The target is an outer membrane beta-barrel protein from Alteromonas.

Target sequence: MLKAKIQWLALGLLVCWSVSNAQATENMYAVISAGYADSEFAQYSGGSVAYKLAIGYEIHRQWYIEGGYQRLASDEADAGDLLIGLEGDALFISALGKASAREGELFYRLGAMRADLSGYRLESSTCDNAPCTVETAYDDGIFAGVIGIGFDWYVGLNTMVRFEVEHISGEDSFQSNAAYLGFRYNFN

Starting binder sequence: DKKEIEFNLSIDADDDDDAFEEAEEFLKERLGPNSGLYQIVLQALPEILGRSHGTFTVRAKDANGNTYEVTFVRDGDRLTITYRKTTN

Modelled complex:
């Protein structure tokens, strides 16, 4: 009973919020994406879930700019007594060239980012003839470039679904390939 | 009470071979040539010498509660190695 009342309250708030959001004519949009990235940095590599949040602006009829936040979540490889992780997050800015089609918009991306990358491993060893646990950690802030290609499908009046593939390459031999599935909301 | 010992080495990393030898000798004297911790710390040294910036930290805790920390900081041609040991 109490859970059902909370659920109806949450639904009611969501509906009220949705009705009040028709406003701007500024050709802005937001994108939330999730996907999978295969990244390499120093001696650390692995695939991970990735997230991206972006705000976009139409600068010109065929040109958009996006800025946002991107997280490369780590995926831990366990091989006996060795744990390896790679984590990262970045702020980015990109230019998108777009071409219209019947079903949506094809786009390509060229951008830059500032990424904070961390790697770590844990292993058992000896310290002065006694057993010890050793943690090795690496941290670096890097600049990277990104290229991408994707498609935004029309699925509603102000809503689109995005598929995008990206390649990121940066300092210290950082490389990442990712695929994203996202939701785009146009504020107009 | 806890006791803390700290040693620092700052070296010019223009010549990787000379830098490696200096760092190896510093670490060998502090960590002991036969410890597993020393071997793990040596694995990090070539990697940080091959980069222009970054931080590499190795932390260990033994069964007696002693802690060991080695930090490599690379900033351009400068490599700084800090060894810190805290004993219970």
């Amino acid at each position: 009973m109490l859970k059902a009342k909370i659920q109806w309250l949450a639904l009611g708030l969501l509906v009220c919020w949705s009705v009040s959001n028709a406003q701007a004519t500024e050709n802005m949009y937001a994108v939330i994406s999730a996907g999978y990235a295969d990244s390499e940095f120093a001696q650390y590599s692995g695939g991970s879930v990735a997230y991206k949040l972006a705000i976009g602006y139409e600068i010109h009829r065929q040109w958009y700019i996006e800025g946002g936040y991107q997280r490369l979540a780590s995926d831990e490889a366990d091989a006996g007594d060795l744990l390896i992780g790679l984590e990262g997050d970045a702020l980015f800015i990109s230019a998108l060239g777009k071409a219209s089609a019947r079903e949506g918009e094809l786009f390509y991306r060229l951008g830059a980012m500032r990424a904070d990358l961390s790697g770590y491993r844990l292993e058992s060893s000896t310290c002065d003839n006694a057993p010890c646990t050793v943690e090795t950690a690496y941290d670096d802030g890097i600049f990277a470039g990104v290229i991408g290609i994707g498609f935004d499908w029309y699925v509603g009046l102000n809503t689109m679904v995005r598929f995008e593939v990206e390649h990121i390459s940066g300092e210290d031999s950082f490389q990442s390939n990712a695929a994203y599935l996202g939701f785009r909301y146009n504020f107009n | 009470d806890k006791k803390e010992i700290e040693f620092n080495l700052s070296i010019d990393a223009d010549d990787d071979d000379d830098a490696f030898e200096e760092a190896e000798e510093f670490l060998k004297e502090r960590l002991g040539p036969n410890s597993g911790l020393y071997q793990i710390v040596l694995q990090a040294l070539p990697e940080i010498l091959g980069r222009s910036h970054g931080t590499f930290t190795v932390r260990a805790k033994d069964a007696n509660g002693n802690t060991y920390e080695v930090t490599f900081v690379r900033d351009g041609d400068r490599l700084t190695i800090t060894y810190r040991k805290t004993t219970n």

All structures and binding effects described here are computed predictions, not experimental results.

## Positions 37, 56 and 61

What do L37Y, F56W and K61T do to the starting binder? Together they are predicted to strengthen binding, making this variant the template, the base for further substitutions. On the binder's second helix, Y37 keeps leucine's backbone hydrogen bond to target T126 and its packing against C127 and V134. On the second strand, W56 retains target Y138 but not T136, and T61 loses a backbone bond to T133. Binder G36, H53 and R59 gain polar contacts, which may help, but no substitution can be credited alone.

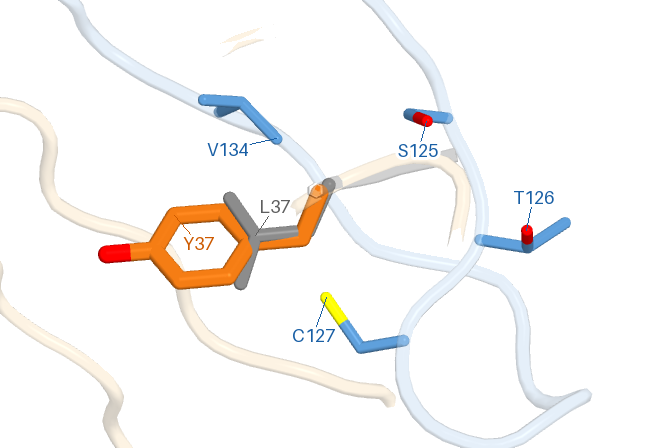
L37Y beside target S125, T126, C127 and V134, with the old side chain gray, the new one orange and the target blue. Each close-up shows one of several predicted models, with close polar atoms joined by dashes; the description keeps to bonds found in a majority of the models.

## Two methionines

How does the template take R51M and D62M? The variant is more likely to bind, by the model, and becomes the template. In a binder loop, M51 gives up salt bridges to target D140 and D172 but still rests against F41 and D172. On the second strand, M62 settles against target C127, which aspartate only brushed. Flexible nonpolar side chains may suit these patches better than charged ones.

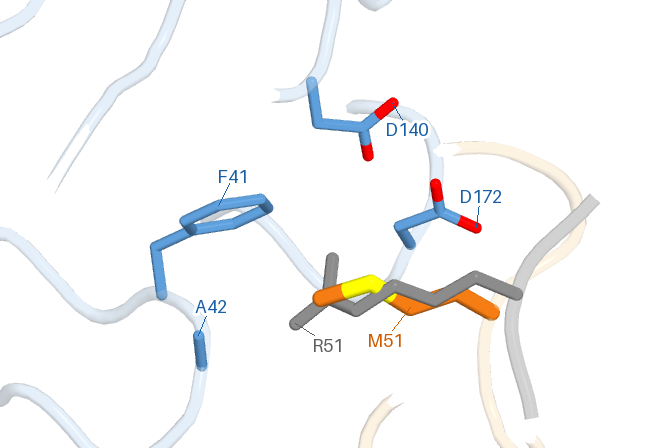
R51M near target F41, A42, D140 and D172.

## Positions 37, 59 and 60

What follows from Y37V, R59Q and A60I? Binding is predicted to weaken, so the template stays. Binder Q59 keeps its backbone bond to target E135, and I60, next along the strand, presses against C132 and V134. But V37 has no stable contact, and binder G36 loses its bonds to target S125 and T126, suggesting that the helix is dislodged.

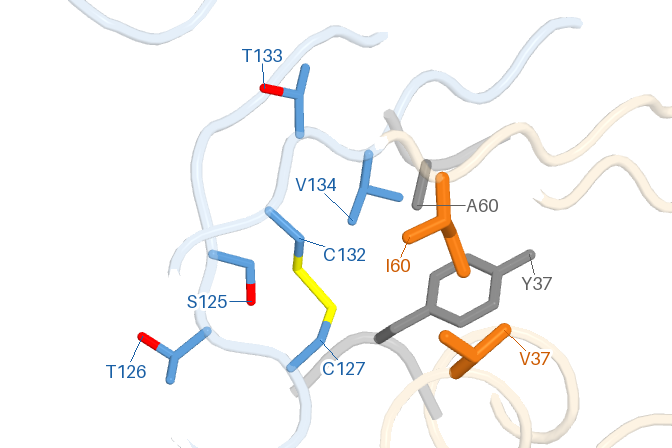
A60I and Y37V with target S125, T126, C127 and V134.

## The second and third strands

Do G54S, T57I and Y68Q make a difference? By the model, they make the binder more likely to bind, and all are carried forward as the new template. S54 adds a hydrogen bond to the backbone of target D139, while I57 preserves backbone pairing with A137. Q68, on the third strand, gives up tyrosine's contact with target D128 and most of that with C127. Binder W56 now also reaches target Q43, so a better-seated second strand may outweigh those losses.

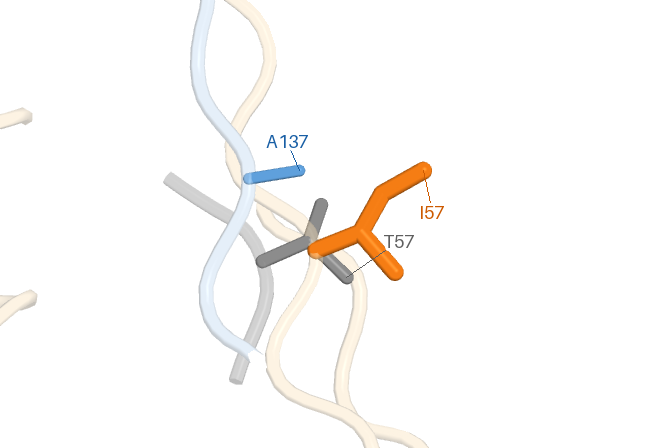
T57I opposite target A137.

## Positions 8, 32 and 53

What about N8T, G32N and H53D? Predicted binding is about unchanged, and the template is kept. T8, on the binder's first strand, stays clear of the target, and loop residue N32 only grazes target D128. At the start of the second strand, D53 touches target D140 and G141 lightly, as histidine did.

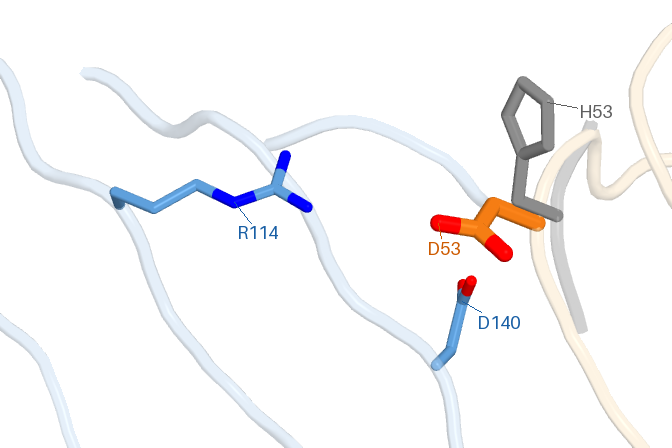
H53D near target R114 and D140.

## Positions 42, 56 and 57

How do L42K, W56F and I57T fare? This variant is far less likely to bind, by the model. Binder position 42, on the second helix, has no lasting target contact either way, and T57 still pairs with target A137. W56 had spanned target A42, Q43, T136 and Y138, whereas F56 holds only Y138. The smaller ring probably costs useful packing, though the other substitutions may contribute.

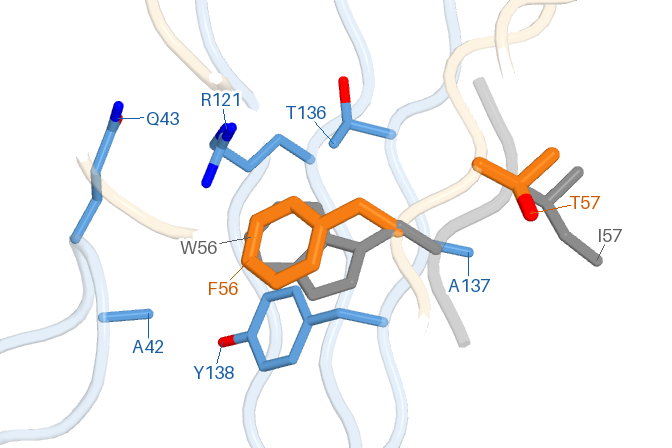
W56F and I57T with target A42, Q43, T136, A137 and Y138.

## The middle of the second strand

What happens with V58K and A60Y? They are predicted to weaken binding sharply, and the model cannot place the binder reliably. In the template, both small nonpolar residues lie close to target V134. A buried charge or a bulky ring could disrupt that fit, but there are no dependable contacts to confirm it.

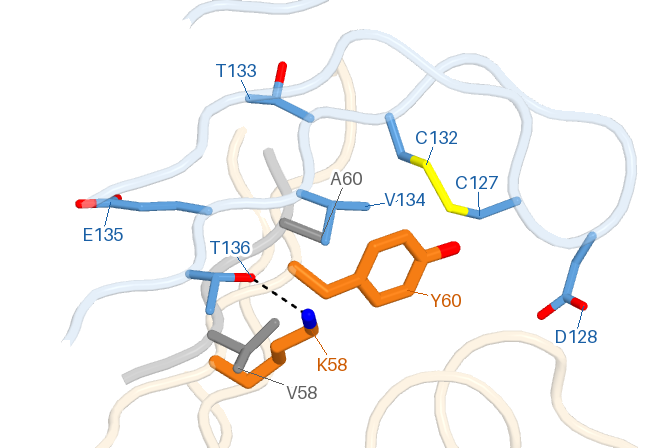
A60Y and V58K near target C127, C132 and T133 to T136.

## Along the second strand

And S54V, A60L and M62A? The model rates this variant less likely to bind. V54 lacks the hydroxyl that bonded to target D139, and A62 no longer leans on C127. L60 gains packing against target C127, C132 and V134, yet binder G36 loses its bonds to S125 and T126. The same loss accompanied I60, hinting that bulk here pushes the helix away.

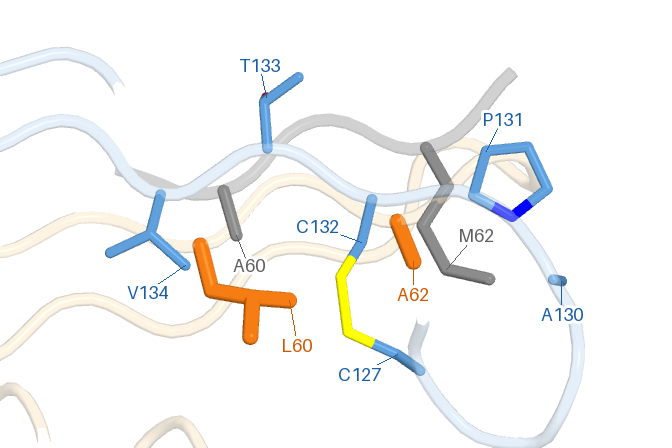
A60L and M62A with target C127, P131, C132 and V134.

## Positions 35, 44 and 53

Where do S35T, A44L and H53Q lead? Predicted binding weakens. These binder positions, in a loop, the second helix and the second strand respectively, only skim the target before and after. Elsewhere, binder S54, M51 and W56 lose contacts with target D139, D140 and Q43 respectively, so the effect may be indirect.

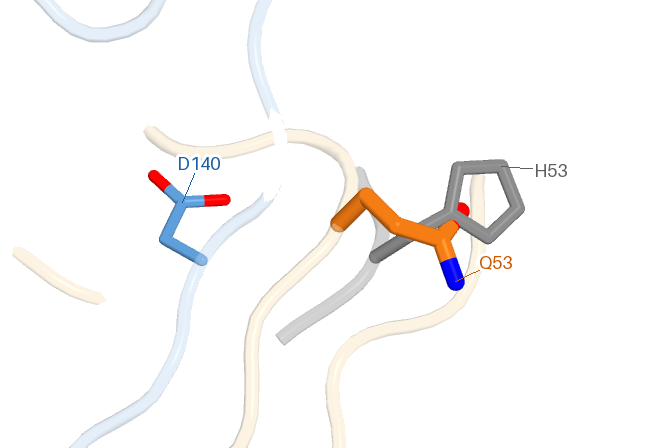
H53Q beside target D140.

## Positions 56, 61 and 62

What comes of W56N, T61V and M62S? The binder becomes much less likely to bind, by the model. V61 maintains backbone pairing with target T133, but N56 merely brushes A137 and Y138. S62 trades packing on target C127 for a hydrogen bond to the backbone of P131. Small polar groups seem poor replacements for the lost nonpolar surface.

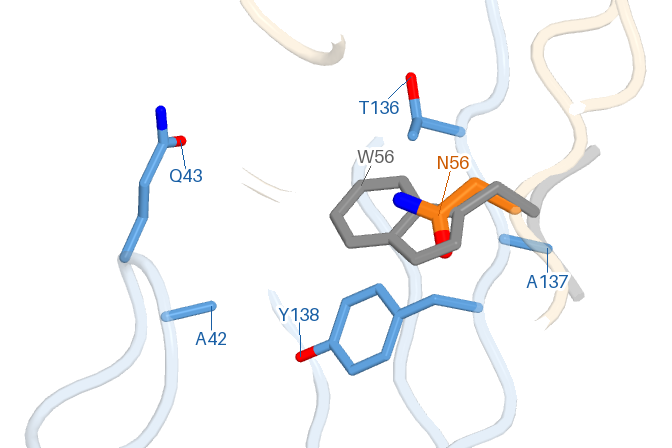
W56N near target A42, Q43, T136, A137 and Y138.

## Positions 47, 53 and 56

How does the model judge E47Q, H53T and W56H? It predicts much weaker binding. Q47, on the second helix, loosens its contact with target A42, while T53 remains peripheral. H56, like phenylalanine before it, holds only target Y138, again suggesting that a single ring covers too little.

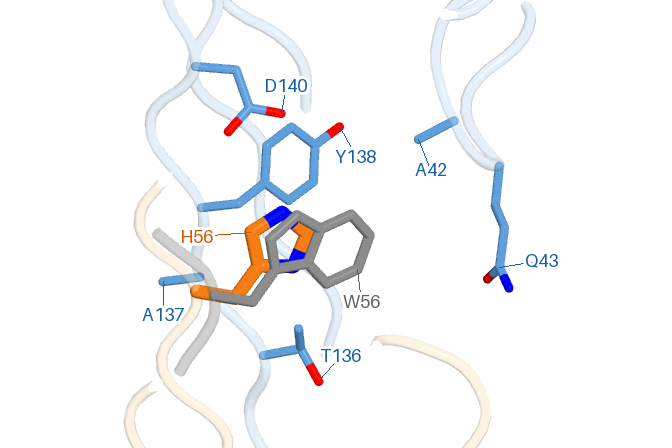
W56H with target A42, Q43, T136 and Y138.

## Positions 44, 53 and 60

What is the effect of A44V, H53F and A60E? Together they are predicted to weaken binding greatly. V44 only grazes target T136, and F53 gains a backbone bond to G141. E60 brings a charge against nonpolar target C127, C132 and V134, and binder G36 again loses its bonds to S125 and T126, consistent with crowding at position 60.

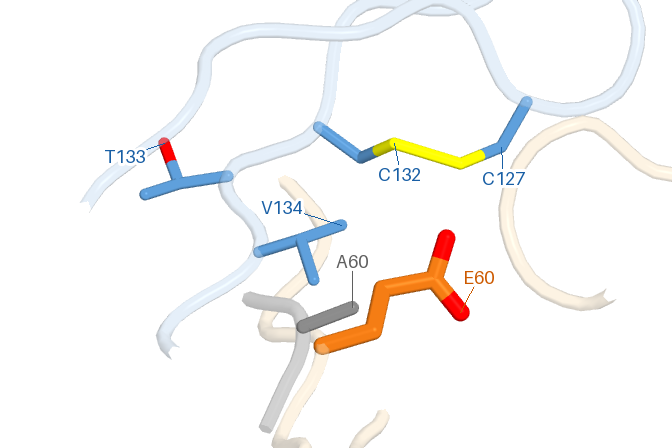
A60E with target C127, C132, T133 and V134.

## Positions 35, 54 and 55

What if the template receives S35N, S54W and T55V? Binding is far less likely, by the model, and no trustworthy arrangement emerges. In the template, S35 just touches target T126, while S54 and T55 both bond to the backbone of D139. Tryptophan may not fit in serine's place, although the cause remains uncertain.

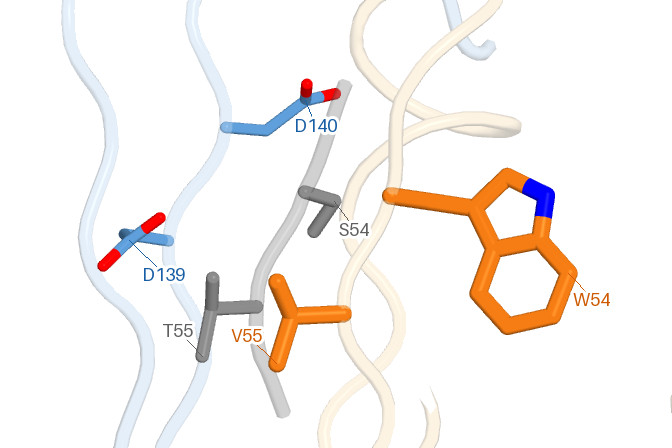
T55V and S54W near target D139 and D140, with the variant laid onto the template's pose.

## The two helices

How about L31S and Y37N? Predicted binding falls steeply, again without a credible placement. Binder L31, on the first helix, has no regular target contact, so serine might disturb the binder's own fold. Asparagine at 37 would remove the ring that covers target C127 and V134. Either could be responsible.

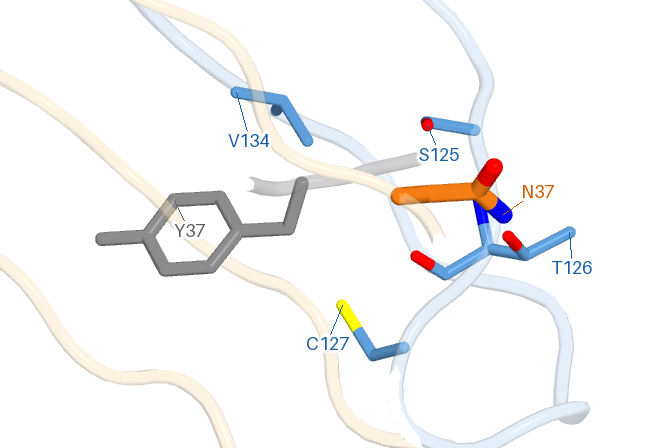
Y37N near target S125, T126, C127 and V134, with the variant laid onto the template's pose.

## Two changes of charge

Do D14K and H53D shift the prediction? The variant is about as likely to bind as the template, which is retained. Binder position 14 lies in a loop with no stable target contact, and D53 only skims target D139 to G141. Both sites appear to tolerate these charges.

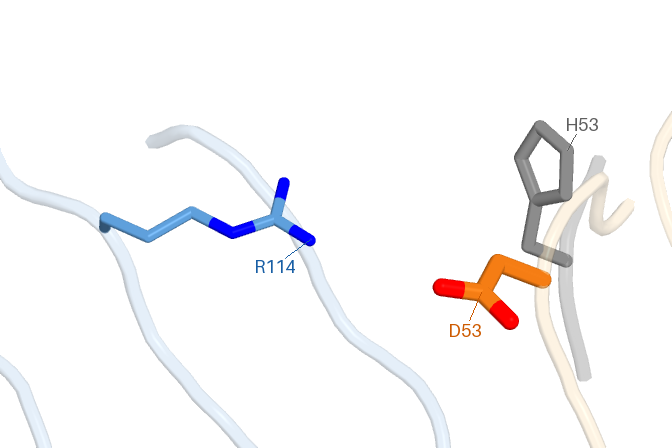
H53D near target R114.

## Positions 51, 54 and 62

What do M51R, S54G and M62D, all starting residues, bring? They are predicted to weaken binding markedly. R51 forms salt bridges with target D140 and D172 but leaves F41. G54 loses the hydrogen bond to target D139, and D62 loses the packing on C127. The salt bridges apparently do not make up for these losses.

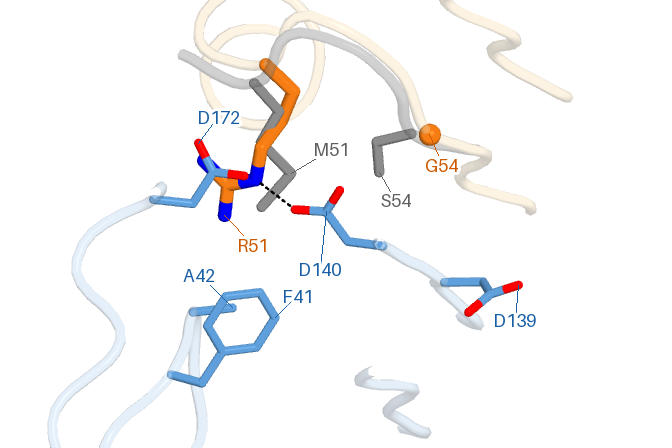
M51R and S54G with target F41, A42, D139, D140 and D172.

## What the predictions favor

The best design carries L37Y, R51M, G54S, F56W, T57I, K61T, D62M and Y68Q. The model places it confidently and rates it far more likely to bind than the starting binder.

Final sequence: DKKEIEFNLSIDADDDDDAFEEAEEFLKERLGPNSGYYQIVLQALPEILGMSHSTWIVRATMANGNTQEVTFVRDGDRLTITYRKTTN

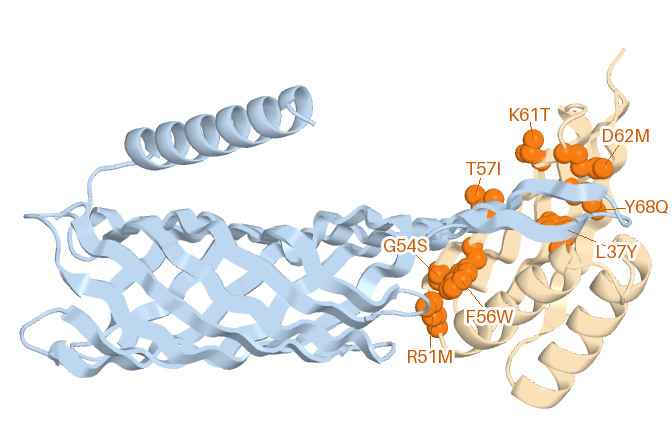
The final complex, with the target pale blue, the binder pale orange and the substituted side chains as orange spheres.

The predictions favor a binder strand that pairs through its backbone at 55, 57, 59 and 61 with target D139, A137, E135 and T133. Alongside it, the helix should hold G36 against target S125 and T126, with a large ring at 37 over C127 and V134, and I40 against E123 and V134.

Among the other side chains, the model prefers tryptophan at binder position 56 to span target A42, Q43, T136 and Y138, methionine at 51 and 62 to meet F41 and C127, and a small hydroxyl at 54 for D139. Because substitutions came in groups, each preference is an inference.

The same predictions argue against enlarging binder A60, shrinking Y37 or W56, replacing S54, or returning charges to 51 and 62. Extra contacts and salt bridges seem worthwhile only if the strand and helix both stay seated.